Client: Our target is the ferredoxin subunit of the bifunctional 3-phenylpropionate/cinnamic acid dioxygenase from Micromonospora sp. KC606. The site spans strands, loops and a short helix, and the binder is an antibody Fv.

Target sequence: MIRVCPVSALSPGESLRVDAEPPIAVFHTEDGEILAIDDTCTHQDASLADGWLEGCEVECPLHGSRFNLRTGRVDAPPAKKPVRTHDVVIEDDHIYVELSDEEPNLPPGVTLGSRS

Starting binder: VH: QVQLVQSGAEVKKPGASVKVSCKASGYTDINDLLNWVRQAPGQGLEWIGWILPEFGKTKYNEKFKGRVTMTRDTSISTAYMELSRLRSDDTAVYYCATEMFSEGEKYNYWGQGTLVTVSS VL: DIQMTQSPSSLSASVGDRVTITCKASQNIGKFLAWFQQKPGKAPKALIYSASKLFSGVPSRFSGSGSGTDFTLTISSLQPEDFATYYCQQYSNGVFTFGQGTKLEIK

The predicted pose of the binder on its target:
């Protein structure tokens, strides 16, 4: 389980990239949910933590693919494959993430660190 | 035991800058919020801002925006607060503080304070 | 900014008394409130977080309650070492705010 940061460090409307393999993105929605997905857009190598958060969706900053933060599904092209979602646990005012055991969907030309 | 050790007292002229350091010892990385708080003589506590050292993310009290910069060097477990364009009403004791959650209990650590005196 | 107003500004009490200090937020801060104690010439010490949870080593005579906008710190049986100034602090929105403080004097 990854300890991310205090809840007070991630205000509504903000996001944070967490260095994992692959990187994950943590979002605090304006409605008060804290949600985690894979950070790498499945269309091309772009950070979803740098994208546009609207409601419970994030728009990739490169080509405008949109992902649902609760399900990881693609809500708008050009991406075709979902991102993984990860479980978020809030304990004593801190955000923790339990990584999914599933294999990530990476875009063409992107590999995990040492390809393990 | 975790300790936060701050740099020593400083005397500055108006218009100068001051940089206060805060070093963690006792095997605690500064990887939670590190707050900077000041207290002018005879006054209450005033929050200046925080840094999240692992990420370099900062948040500043609007009163100090444009004059304060918080940085860190994670290799030596040290955080810094720099306040520029000093005025006489910046005379205060400056504290760093952090919290740690361990084994179901929450701990609070404060530095010893750094007196910054701004006088002409 | 969220304003934090403490009451009373100061009070005197005797050893053994039950003391209540209040803190009012200008808007709903949920349970994101802490209480601090500061003795003259010393750095502050945290007592309570999340409105009601004690920091490690804080005596059980200290308790906190409230949520939303109205919060209290209670000392159930005042001890001589409780002479201090007490501050509340909100941390709900990433911009932290202290109350103005309450000075507690022991008769």
């Amino acid at each position: 389980m990854i300890r991310v940061c205090p809840v007070s460090a991630l205000s509504p409307g903000e996001s944070l990239r967490v260095d994992a393999e692959p990187p994950i993105a943590v979002f605090h929605t304006e409605d008060g949910e804290i949600l985690a997905i894979d950070d790498t857009c499945t269309h091309q190598d772009a950070s979803l933590a740098d994208g546009w958060l609207e409601g419970c969706e994030v728009e990739c900053p490169l080509h405008g693919s949109r992902f649902n933060l609760r399900t990881g599904r693609v809500d708008a092209p050009p991406a075709k494959k979902p991102v993984r979602t990860h479980d978020v646990v809030i304990e004593d005012d801190h955000i923790y993430v339990e990584l999914s055991d599933e294999e990530p969907n990476l875009p063409p030309g992107v590999t995990l660190g040492s390809r393990s | 035991q975790v300790q936060l050790v701050q740099s020593g007292a400083e005397v500055k002229k108006p218009g100068a800058s001051v940089k206060v350091s805060c070093k963690a010892s006792g095997y605690t990385d500064i990887n939670d919020l590190l707050n900077w708080v000041r207290q002018a003589p005879g006054q209450g506590l005033e929050w200046i801002g925080w840094i999240l050292p692992e990420f370099g993310k900062t948040k500043y009290n609007e009163k100090f925006k444009g004059r304060v910069t918080m940085t860190r060097d994670t290799s030596i477990s040290t955080a810094y607060m720099e306040l520029s364009r000093l005025r006489s009403d910046d005379t205060a004791v400056y504290y760093c503080a952090t919290e740690m959650f361990s084994e179901g209990e929450k701990y609070n650590y404060w530095g010893q304070g750094t007196l910054v005196t701004v006088s002409s | 900014d969220i304003q934090m107003t403490q009451s009373p500004s100061s009070l005197s009490a005797s050893v053994g008394d039950r003391v209540t200090i209040t803190c009012k937020a200008s808007q709903n801060i949920g349970k994101f409130l802490a209480w601090f104690q500061q003795k003259p010439g010393k750095a502050p010490k945290a007592l309570i977080y999340s409105a009601s949870k004690l920091f490690s080593g804080v005596p059980s005579r200290f308790s906190g309650s409230g949520s939303g906008t109205d919060f209290t710190l209670t000392i159930s049986s005042l001890q001589p070492e409780d002479f201090a100034t007490y501050y509340c602090q909100q941390y709900s929105n990433g911009v932290f705010t202290f109350g103005q403080g309450t000075k507690l004097e022991i008769k």

Consultant: All the structures and binding outcomes we discuss are computed, not measured. HC and LC mark the binder's heavy and light chains, each numbered sequentially. The template is the best design so far.

Client: What happens to binding if we go with LC p.Phe32Gln + LC p.Tyr49Leu?

Consultant: Predicted binding gets much weaker. In the template, LC Phe32 in CDR-L1 rests against target Asp93, while framework LC Tyr49 touches and hydrogen-bonds to target Asp92. Removing both rings leaves no reliable pose, and I can't apportion the blame.

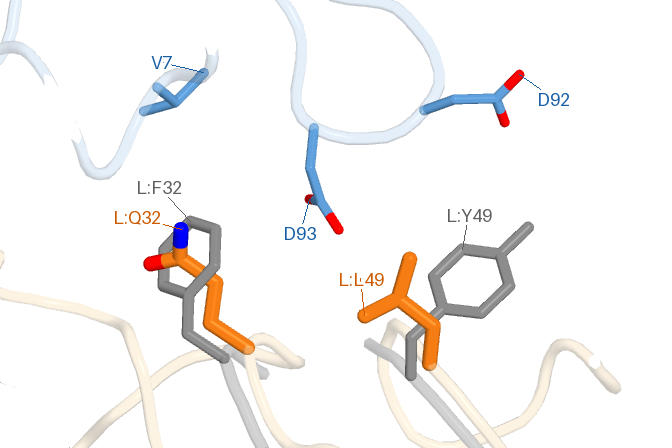
LC p.Phe32Gln + LC p.Tyr49Leu, with old side chains gray, new ones orange, and target Val7, Asp92 and Asp93 blue. Each close-up shows one of several predicted models, with close polar atoms joined by dashes; the discussion ignores those that don't recur across predictions.

Client: Would you expect HC p.Leu33Pro to loosen the binder's hold?

Consultant: Yes, the modelled hold loosens greatly. This CDR-H1 leucine lies against target Pro6, and with proline the binder can't be placed confidently. Proline restricts the backbone and may distort the loop.

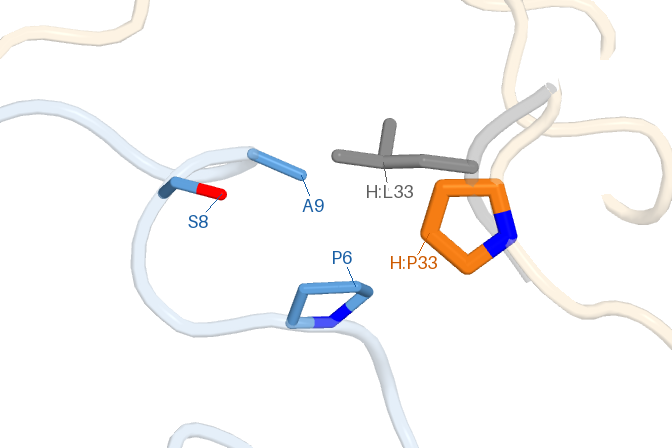
HC p.Leu33Pro overlaid on the template's pose, beside target Pro6, Ser8 and Ala9.

Client: Does HC p.Trp50Met + LC p.Tyr49Arg cost us anything?

Consultant: Yes, some predicted binding is lost. HC Trp50 in CDR-H2 covers target Ala9, and LC Tyr49 meets target Asp92. Arginine could in principle pair with that aspartate, but no dependable pose emerges. Flexible chains may be poor substitutes for these rings.

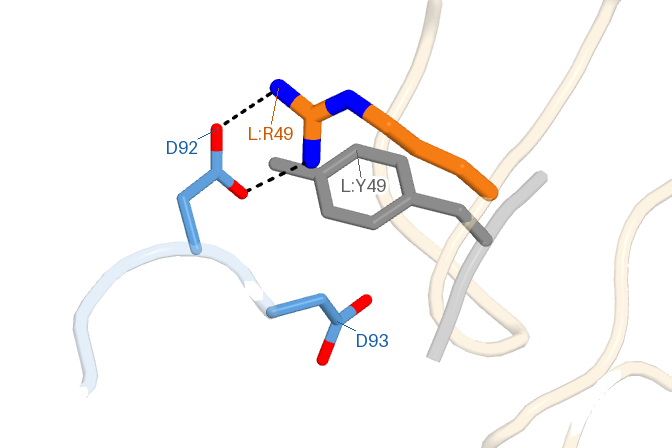
LC p.Tyr49Arg with target Asp92 and Asp93.

Client: Is HC p.Leu33Ile + HC p.Phe55Leu harmful or helpful?

Consultant: Very harmful, the prediction suggests. HC Leu33 touches target Pro6, and HC Phe55 in CDR-H2 touches target Leu16. Both replacements remain hydrophobic, yet the pose becomes uncertain, so shape probably matters at one or both positions.

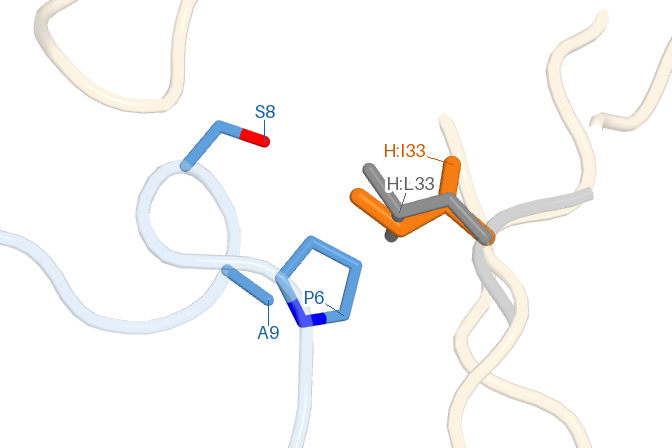
HC p.Leu33Ile with target Pro6, Ser8 and Ala9.

Client: What happens with LC p.Phe32Tyr alone?

Consultant: Computed binding gets far weaker. The ring against target Asp93 gains only a hydroxyl, yet the binder has no convincing placement. Perhaps that polar group is hard to accommodate.

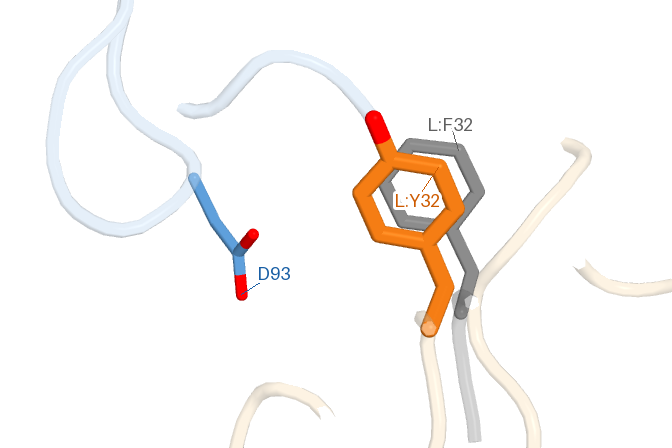
LC p.Phe32Tyr with target Asp93.

Client: Would you expect HC p.Asp32Glu + LC p.Lys31Ser to loosen the hold?

Consultant: No, it tightens in the prediction, and this becomes the template. In CDR-H1, the longer HC Glu32 keeps the salt bridge to target Arg3 and the hydrogen bond to target His94. LC position 31, in CDR-L1, has no steady contact either way. HC Asn31 gains a hydrogen bond to the backbone of target Val4, while LC Tyr49 loses its bond to target Asp92. Glutamate's reach may let the loop settle differently, but neither change is isolated.

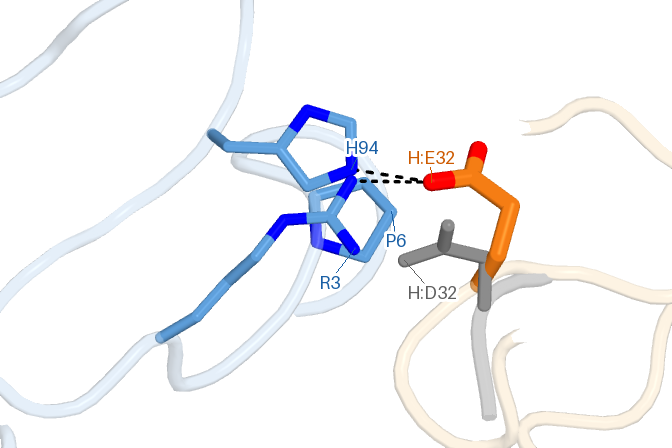
HC p.Asp32Glu with target Arg3, Pro6 and His94.

Client: Does HC p.Thr28Phe + HC p.Gly56Asp cost us any binding?

Consultant: No, it gains predicted binding, and both changes carry forward. These positions, in CDR-H1 and CDR-H2 respectively, lack steady target contacts before and after. A backbone-to-backbone hydrogen bond appears between LC Gly94 and target Ser8, so the benefit may be indirect.

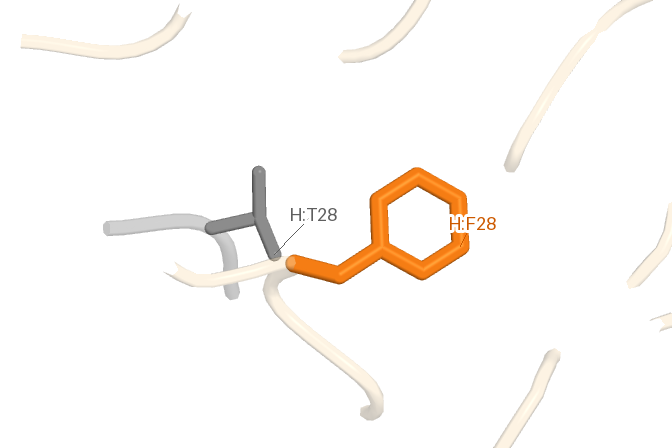
HC p.Thr28Phe, with no target residue close enough to draw.

Client: Is LC p.Tyr91Glu harmful or helpful?

Consultant: Severely harmful, as modelled. This CDR-L3 tyrosine leans on target Asp93 and hydrogen-bonds to it. Glutamate gives no trustworthy pose, plausibly because it removes the ring and hydroxyl and brings a negative charge toward another.

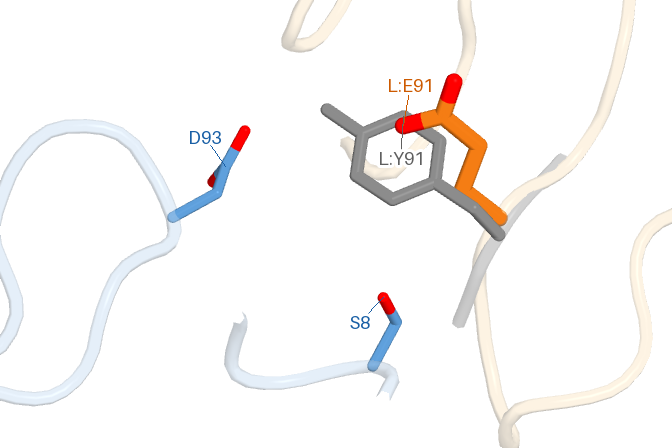
LC p.Tyr91Glu with target Ser8 and Asp93.

Client: What happens if we combine HC p.Leu33Pro + LC p.Phe32Tyr?

Consultant: Predicted binding falls sharply. HC Pro33 still meets target Pro6. LC Phe32 touches target Val7 and Asp93 in this template, but tyrosine keeps only Asp93, and a new contact between HC Phe101 and target Asp92 doesn't compensate. Each change also fares badly alone in the starting binder.

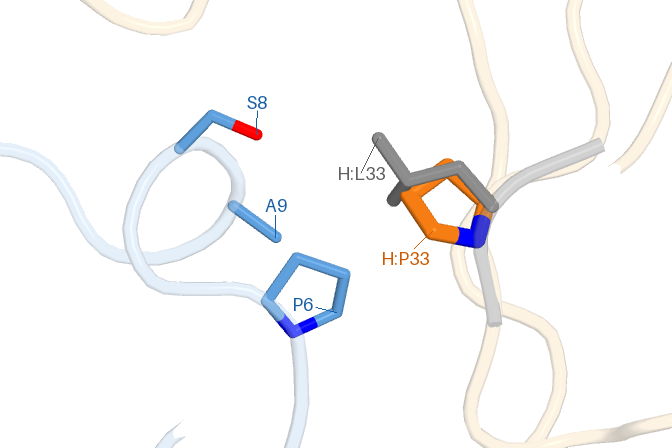
HC p.Leu33Pro with target Pro6, Ser8 and Ala9.

Client: Would you expect HC p.Asn31Glu + LC p.Tyr91Val to loosen the hold?

Consultant: Yes, the computed hold loosens drastically. In CDR-H1, HC Glu31 trades the hydrogen bond to target Val4's backbone for packing and a salt bridge with target Arg3. LC Val91 loses target Asp93 and only grazes target Ser8. Elsewhere, HC Phe101 reaches target Asp92, and HC Glu54 no longer sits near the like-charged target Asp19. Losing the tyrosine may outweigh these apparent gains, though either change could contribute.

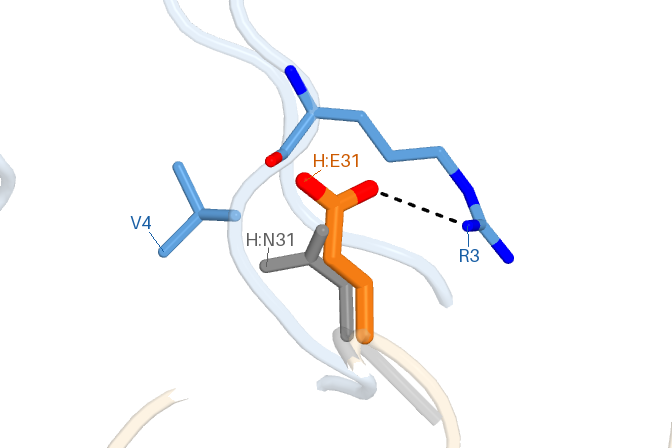
HC p.Asn31Glu with target Arg3 and Val4.

Client: Does HC p.Lys106Tyr + LC p.Ser92Leu cost us anything?

Consultant: No, predicted binding rises, and both join the template. In CDR-H3, HC Lys106 hydrogen-bonds to the backbone of target Asp92; tyrosine instead lies against target His94. LC position 92, in CDR-L3, makes no steady contact with either side chain. HC Leu33 and LC Phe96 lose their packing against target Pro6 and Ser8, respectively. A ring may suit the histidine, but the credit belongs to the pair.

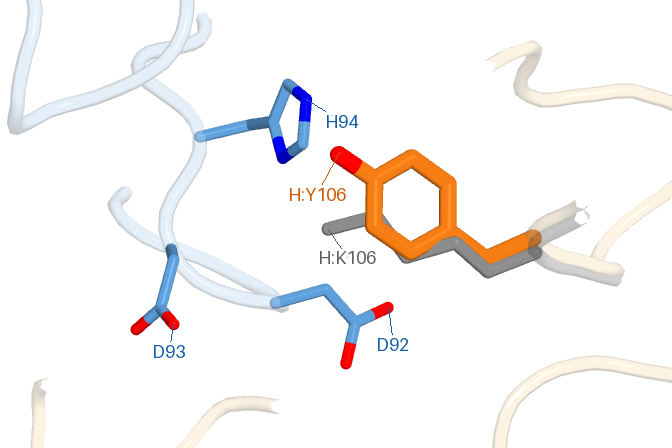
HC p.Lys106Tyr with target Asp92, Asp93 and His94.

Client: Is HC p.Ile30Leu harmful or helpful?

Consultant: Helpful, by the prediction, so it enters the template. Neither residue at this CDR-H1 position touches the target steadily, and the contacts don't explain the gain.

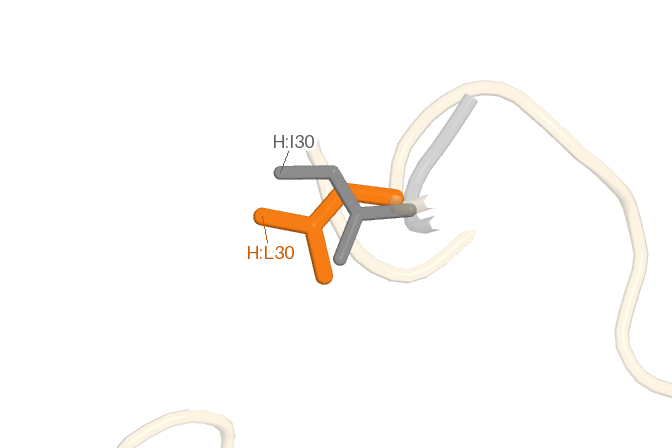
HC p.Ile30Leu, with no target residue near enough to show.

Client: What happens with HC p.Leu33Pro + LC p.Phe32Tyr on this template?

Consultant: Modelled binding gets much weaker. HC Leu33 now only brushes target Pro6, Ser8 and Ala9, whereas proline sits against Pro6. HC Glu32 also gains target Pro6, and HC Phe101 gains target Asp92. However, LC Tyr32 leaves target Val7 and Asp93 for Ser8. Added contacts evidently needn't mean a better fit.

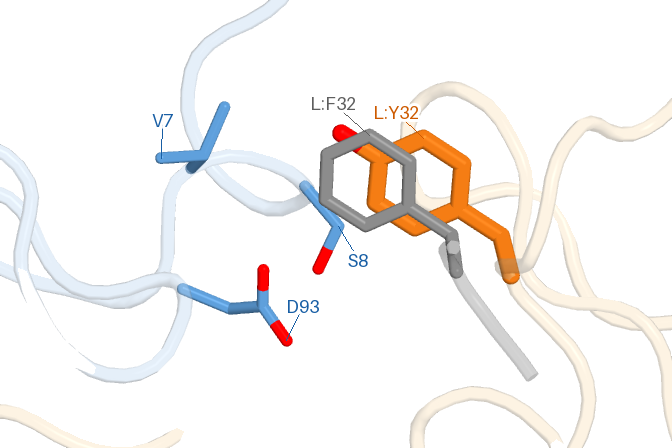
LC p.Phe32Tyr with target Val7, Ser8 and Asp93.

Client: Would you expect HC p.Asp29Glu + HC p.Phe55Ile to loosen the hold?

Consultant: Yes, it is predicted to loosen, so the template stays. HC Glu29 in CDR-H1 preserves the salt bridge to target Arg3. HC Phe55 spans target Leu16 and Val18, but the smaller isoleucine reaches only Leu16. HC Asn31 loses target Val4, and HC Leu52 loses target Cys5. Those losses seem to outweigh renewed packing of HC Leu33 against target Pro6 and hydrogen bonds from HC Phe101's backbone to target Arg3 and from LC Tyr49 to target Asp92.

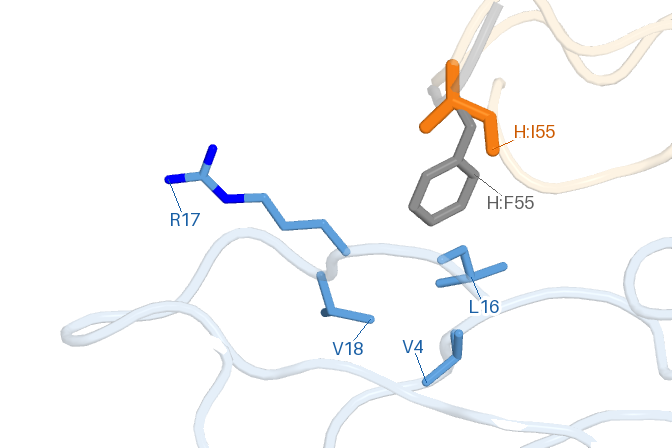
HC p.Phe55Ile with target Val4, Leu16, Arg17 and Val18.

Client: Which design comes out best overall?

Consultant: The one carrying HC p.Thr28Phe + HC p.Ile30Leu + HC p.Asp32Glu + HC p.Gly56Asp + HC p.Lys106Tyr + LC p.Lys31Ser + LC p.Ser92Leu. It is predicted to bind far better than the start, with a confidently modelled interface.

Its sequence is: VH: QVQLVQSGAEVKKPGASVKVSCKASGYFDLNELLNWVRQAPGQGLEWIGWILPEFDKTKYNEKFKGRVTMTRDTSISTAYMELSRLRSDDTAVYYCATEMFSEGEYYNYWGQGTLVTVSS VL: DIQMTQSPSSLSASVGDRVTITCKASQNIGSFLAWFQQKPGKAPKALIYSASKLFSGVPSRFSGSGSGTDFTLTISSLQPEDFATYYCQQYLNGVFTFGQGTKLEIK

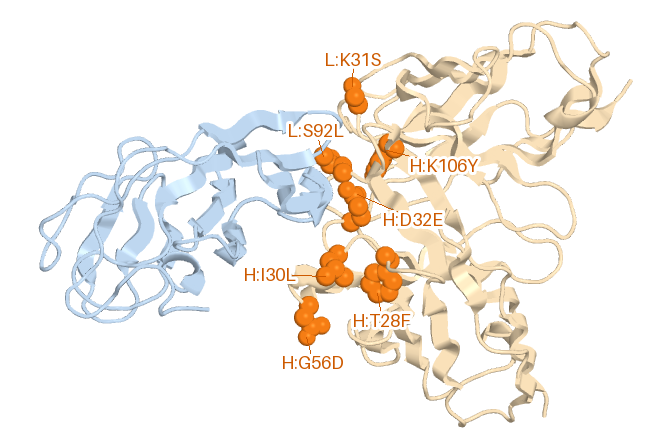
The whole final complex, with the target pale blue, the binder pale orange and side chains that differ from the start as orange spheres.

Client: So what does this target want from a binder?

Consultant: The predictions favor acids at HC 29 and 32 for target Arg3, HC Asn31 for target Val4's backbone, and rings at HC 101 and 106 against target His94. Hydrophobic HC Trp50, Leu52 and Phe55 cover target Ala9, Cys5, Leu16 and Val18, while HC Lys57 and LC Lys53 pair with target Glu14 and Asp92. LC Phe32, Tyr49, Ser50 and Tyr91 supply rings and hydroxyls around target Asp92 and Asp93, and the CDR-L3 backbone bonds to target Ser8 and Ser11.

They disfavor proline at HC 33, tyrosine at LC 32 and glutamate at LC 91. Every design that swaps an interface ring for a nonaromatic side chain also fares worse, though mostly in paired changes, so the predictions favor keeping those rings.